Researcher: The target is the nitrogen fixation protein NifZ, or possibly one domain of it: MAYRVGDRVRAAQALGNGDRRIPQGRAGRVLRVDEGLFRTTYAVEFAAGLLDDSAILTDLSEENLEPGDGW

The starting binder is a nanobody, numbered sequentially rather than by an antibody scheme: QVQLVESGGGSVQAGGSLRLSCAASGRTDGLAAAAWFRQAPGKERENVAVIVLLSGSTYYAESVKGRFTISRDNAKNTVYLQMNSLKPEDTAVYYCAAVDWGFVTLGRPESYDYWGQGTQVTVSS

Which site are we discussing?

Modeller: It spans the target's strand residues Leu31, Arg32, Glu45 and Ser54 to Thr58, loop residues including Gly16, Asn17 and Arg20 to Ile22, and helical Leu51. All structures and binding effects here are computed, not measured. Each trial is compared with the parent, the best design so far. The starting binder has no reliable placement on the target.

Researcher: The first trial is S57T+F103Y+L106H, in the binder's CDR2 and CDR3 loops, where no partners can yet be assigned. Is predicted binding worse or better?

Modeller: Worse. The edits add a branch, a hydroxyl and a polar ring, but with the placement still uncertain, none can be singled out.

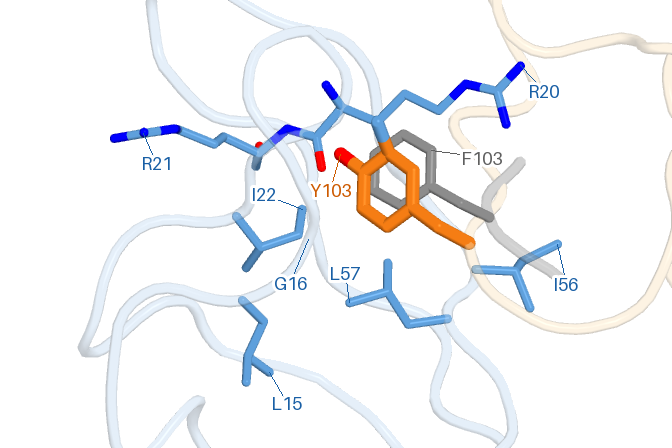
F103Y, with the old side chain gray, the new one orange and target residues blue, including Gly16, Arg20 and Leu57. Throughout, dashed lines are the polar contacts of just the one model drawn; the discussion ignores those that don't recur across predictions.

Researcher: S57I+Y59G+L106F also changes residues without known partners. Tell me if it compromises predicted binding.

Modeller: Yes, it does. CDR2 gains a greasy side chain and loses a ring, while CDR3 gains a ring. No dependable contacts explain the decline.

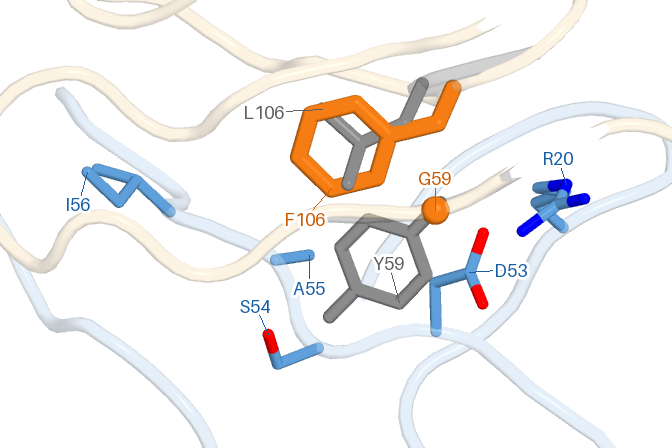
L106F and Y59G, with the binders overlaid, near target Arg20 and Asp53 to Ile56.

Researcher: Take L106R alone, at that same unplaced CDR3 leucine. Is the variant predicted to bind more tightly than the parent?

Modeller: No, more weakly, and it remains unplaced. Position 106 may prefer a compact hydrophobic side chain to a long charged one.

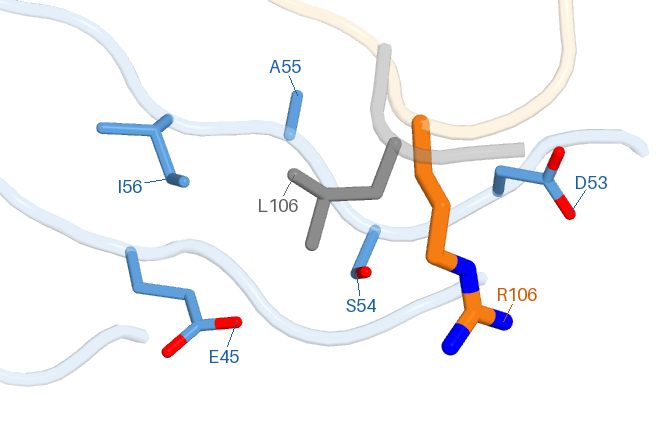
L106R near target Glu45 and Asp53 to Ile56.

Researcher: The binder's Tyr59, in CDR2, has no established partner. What would you expect Y59R to do to binding?

Modeller: Probably nothing, so the tyrosine stays. With neither design reliably docked, this says little about what the position needs.

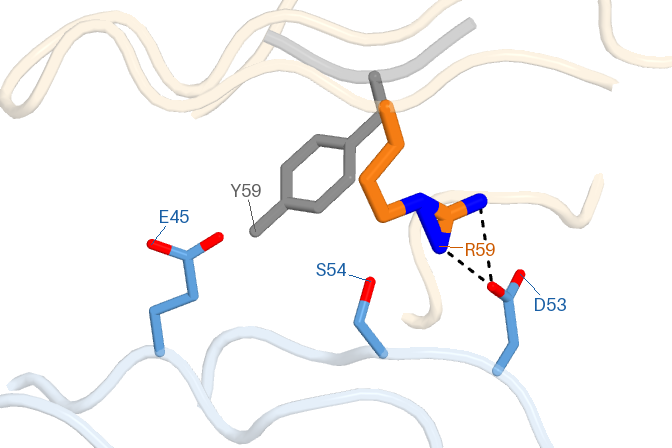
Y59R near target Glu45, Asp53 and Ser54.

Researcher: V52L+T105P+L106P changes CDR2 and CDR3 residues whose contacts are unknown. Does it outperform the parent in predicted binding?

Modeller: No, it underperforms and finds no settled position. Adjacent prolines restrict the backbone and remove amide hydrogens, which might hurt CDR3, though the edits cannot be separated.

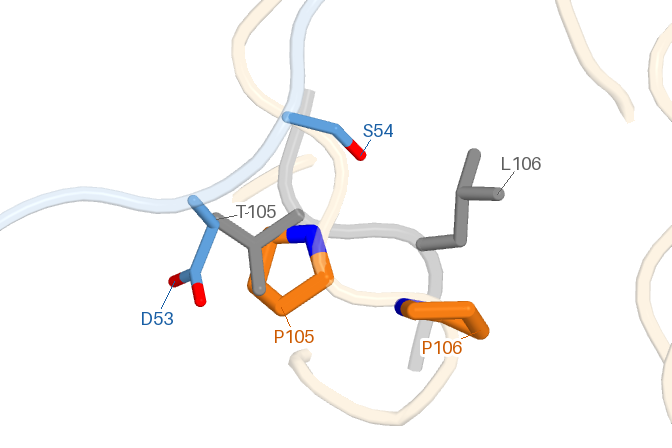
L106P and T105P, with the binders overlaid, near target Asp53 and Ser54.

Researcher: The binder's Leu54, in CDR2, has no assigned contact either. Is modelled binding worse or better with L54I?

Modeller: Neither, and the leucine stays. Isoleucine keeps the size and hydrophobicity, and the docking remains uncertain.

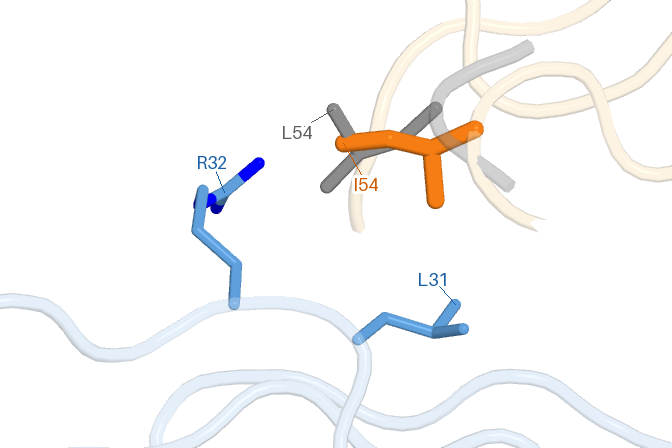
L54I near target Leu31 and Arg32.

Researcher: R108L removes a CDR3 charge with no known partner. Tell me if it compromises predicted binding.

Modeller: No, it is about the same, and the edit is not kept. Losing this charge is not enough to settle the binder on the target.

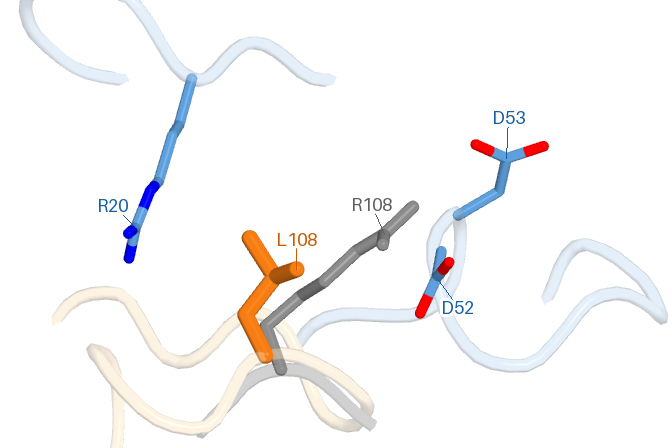
R108L near target Arg20, Asp52 and Asp53.

Researcher: S57A strips the hydroxyl from the binder's Ser57, still without a defined contact. Is the variant predicted to bind more tightly?

Modeller: No, binding comes out weaker. The hydroxyl may be useful, but no trustworthy structure yet shows how.

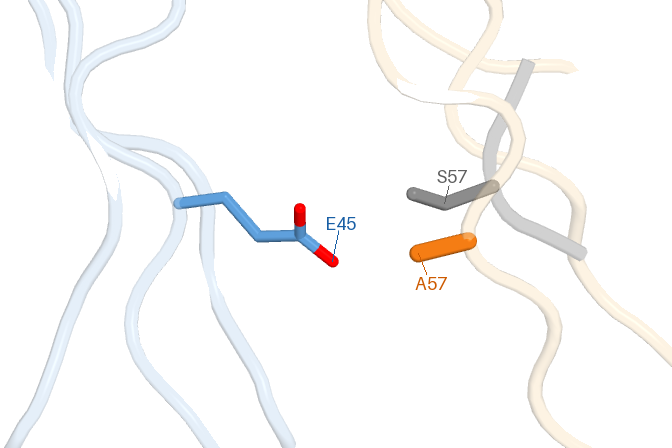
S57A near target Glu45.

Researcher: The binder's Thr105, in CDR3, likewise lacks an identifiable partner. What would you expect from T105F?

Modeller: Probably stronger binding, and this becomes the parent. The binder now docks convincingly, with Phe105 against the target's Arg20, Arg21, Ile22, Ala55 and Leu57. The ring plausibly anchors CDR3 between loop and strand, covering nonpolar surface that a small threonine could not.

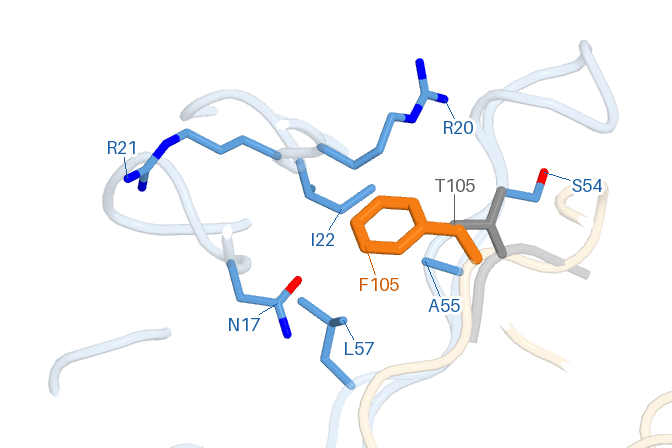
T105F among target Arg20, Arg21, Ile22, Ala55 and Leu57.

Researcher: In this parent, the binder's Arg108 rests against the target's Arg20, placing like charges together. Does R108P outperform it in the predictions?

Modeller: Yes, and it is carried forward. Pro108 still touches the target's Arg20, without the repulsion. Leucine also removed the charge, to no benefit, so either the relief matters only once the binder is docked, or proline's rigidity contributes.

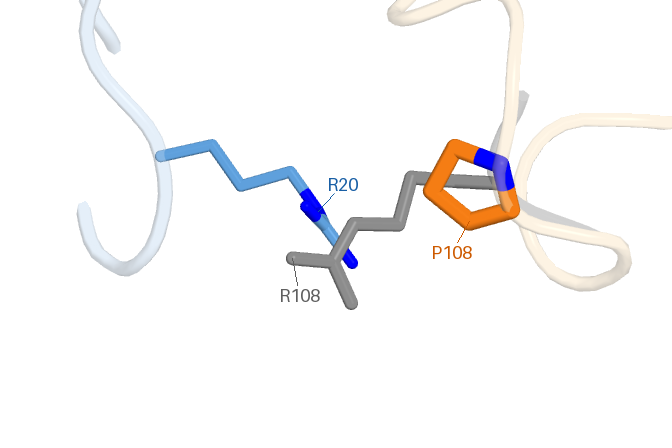
R108P beside target Arg20.

Researcher: The binder's Asp113, in CDR3, makes no lasting contact with the target. Is predicted binding worse or better with D113N?

Modeller: Neither, so the parent stands. Asn113 also stays off the target. The binder's Gly102 gains a backbone hydrogen bond to the target's Thr58, but that brings no clear advantage.

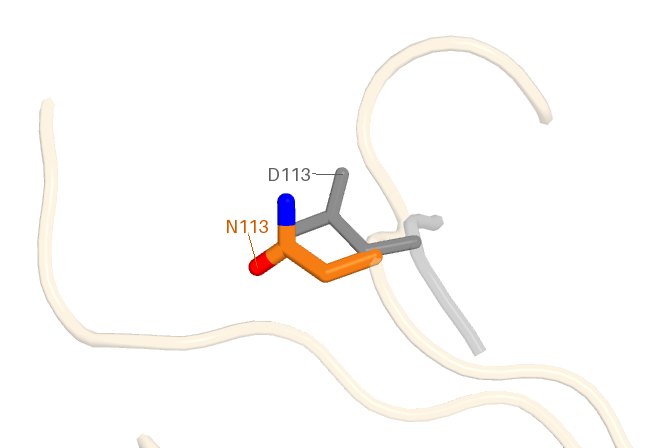
D113N, with no target residue close enough to draw.

Researcher: The binder's Leu54 now lies against the target's Leu31. Tell me if L54A compromises predicted binding.

Modeller: Yes, severely, and the reliable docking disappears. Alanine is probably too short to maintain that hydrophobic contact. Isoleucine preserved the bulk, although its neutral result came before the binder had docked.

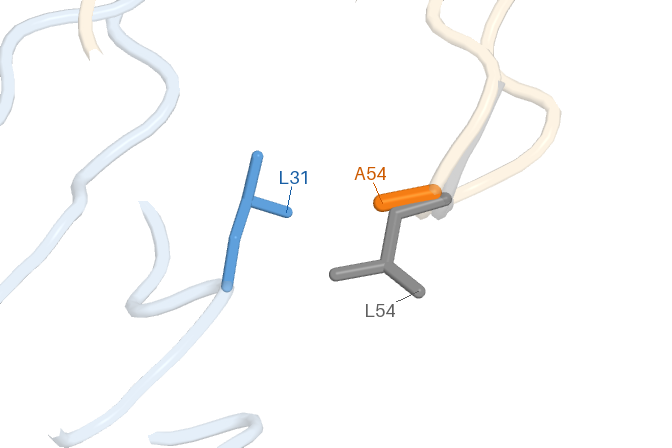
L54A near target Leu31, with the designs overlaid.

Researcher: The binder's Phe103, in CDR3, touches the target's Gly16, Asn17 and Leu57. Is the F103L variant predicted to bind more tightly?

Modeller: No, more weakly. Leu103 reaches the same residues, but the binder's Leu106 loses touch with the target's Ala55. A broad, flat ring may fill this spot better and steady the neighbouring stretch of CDR3.

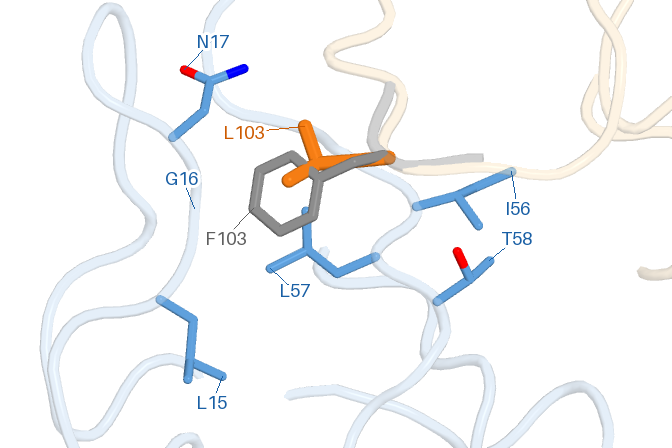
F103L near target Gly16, Asn17 and Leu57.

Researcher: Next is L54Y+Y59T+L106I. The binder's Leu54 meets target Leu31. Its Tyr59 hydrogen-bonds to target Glu45 and touches Ala47, Leu51 and Ser54. Its Leu106 pairs backbones with target Ser54 and lies along Ser54 to Ile56. What would you expect for binding?

Modeller: Probably a large loss, with no dependable placement left. Threonine lacks tyrosine's reach, while the other edits alter the bulk or branching of contact residues. Any of them could be responsible.

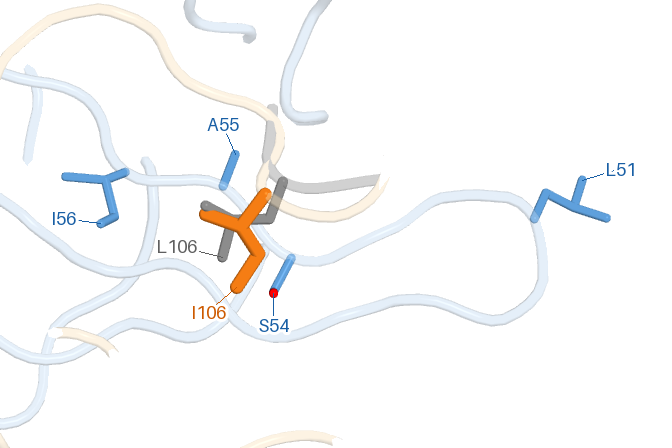
L106I near target Leu51 and Ser54 to Ile56.

Researcher: Y59D alone replaces the tyrosine that bonds to the target's Glu45 and leans on Leu51. Does it outperform the parent in modelled binding?

Modeller: No, it falls far short and loses its defined position. Aspartate gives up the ring and would put negative charge near the target's Glu45. Arginine, which is long and can donate hydrogen bonds, was tolerated here, but only in an undocked design.

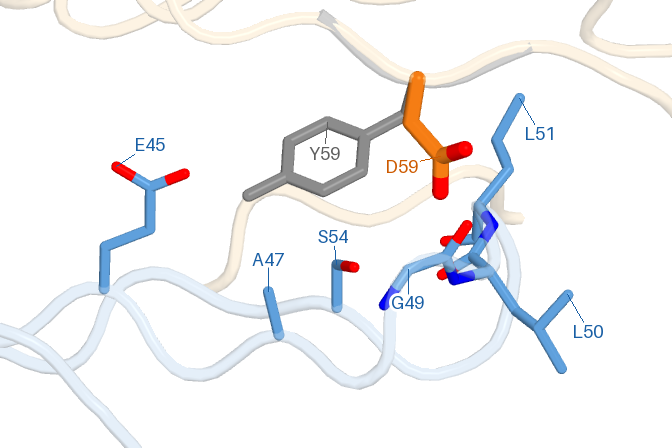
Y59D near target Glu45, Ala47, Leu51 and Ser54, with the designs overlaid.

Researcher: Consider V52L+Y59H+W101V. The binder's Val52 touches target Glu45 and Ile56, its Tyr59 bonds to Glu45, and its Trp101, in CDR3, covers target Leu31, Arg32 and Ile56. Is predicted binding worse or better?

Modeller: Much worse, and the docking becomes uncertain. Leucine may crowd its site, histidine may not reach the target's Glu45, and valine covers less than tryptophan. This trial cannot distinguish those explanations.

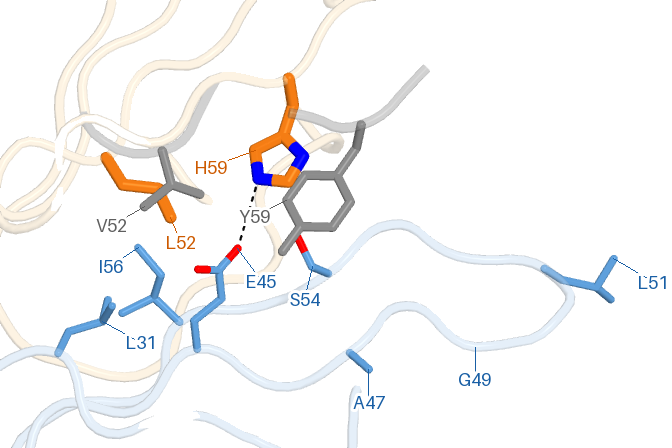
Y59H and V52L near target Leu31, Glu45, Leu51 and Ile56.

Researcher: In G56D+D100N+W101E, the binder's Gly56 in CDR2 and Asp100 in CDR3 have no steady partners, while its Trp101 lies on target Leu31, Arg32 and Ile56. Tell me if this compromises predicted binding.

Modeller: It doesn't; it strengthens it greatly, and all three edits enter the parent. Glu101 forms a salt bridge with the target's Arg32 and touches Thr58, while the binder's Asp56 and Asn100 make no steady contact. The binder's Gly102 gains backbone hydrogen bonds to target Thr58, and its Ser55 meets target Leu31. Its Val52 and Leu106 lose contact with target Glu45 and Ala55, respectively. Charge pairing is a plausible reason for the gain, but the other edits may contribute.

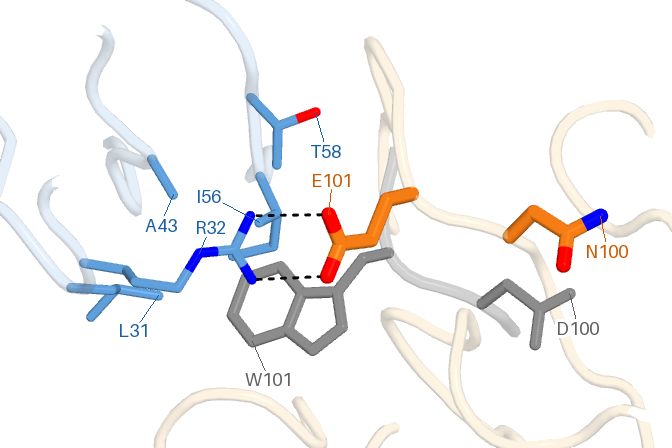
W101E and D100N near target Leu31, Arg32, Ile56 and Thr58.

Researcher: E101R reverses the charge of the residue that pairs with the target's Arg32 and touches Thr58. Is the variant predicted to bind more tightly?

Modeller: No, far more weakly. Arg101 puts positive charge beside the target's Arg32. The binder's Gly102 loses its backbone pairing with target Thr58, and its Phe103 loses both its hydrogen bond and its packing with target Asn17. Repulsion probably displaces this part of CDR3. That supports an acid at 101, without showing how much of the earlier gain was due to it alone.

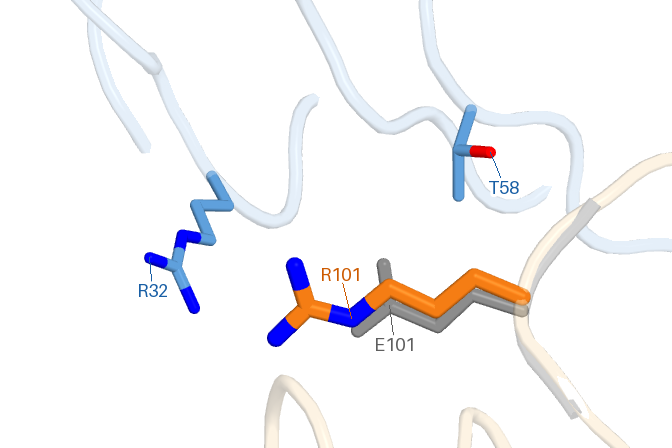
E101R near target Arg32 and Thr58.

Researcher: Which design is best overall?

Modeller: The one carrying G56D+D100N+W101E+T105F+R108P, which is predicted to bind far better than the start, with a well-defined interface: QVQLVESGGGSVQAGGSLRLSCAASGRTDGLAAAAWFRQAPGKERENVAVIVLLSDSTYYAESVKGRFTISRDNAKNTVYLQMNSLKPEDTAVYYCAAVNEGFVFLGPPESYDYWGQGTQVTVSS

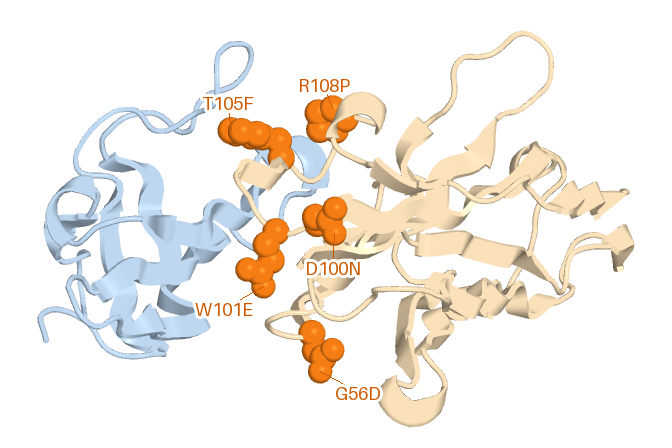
The whole final complex, with the target pale blue, the binder pale orange and side chains that differ from the start as orange spheres.

Researcher: What does this target want from a binder?

Modeller: The predictions favor a CDR3 running along the target's strand, with the backbones of binder Gly102, Val104 and Leu106 bonded to target Thr58, Ile56 and Ser54, respectively. They favor aromatic rings at binder positions 103 and 105, wedged between that strand and the target's Gly16 to Ile22 loop. The target's arginines suit acidic or neutral neighbours: binder Glu101 pairs with Arg32, while binder Glu110 pairs with Arg20 and Pro108 rests against it.

In CDR2, the predictions favor a bulky hydrophobic residue at 54 against target Leu31, and tyrosine at 59. The hydroxyls of binder Ser55, Ser57 and Tyr59 suit hydrogen bonding to target Glu45, which may explain why S57A fared poorly. The binder's Tyr59, Val50 and framework Asn47 surround target Leu51.

They disfavor positive charge at binder positions 101 and 106, and probably 108, an acid at 59, and smaller side chains at 54 or 103.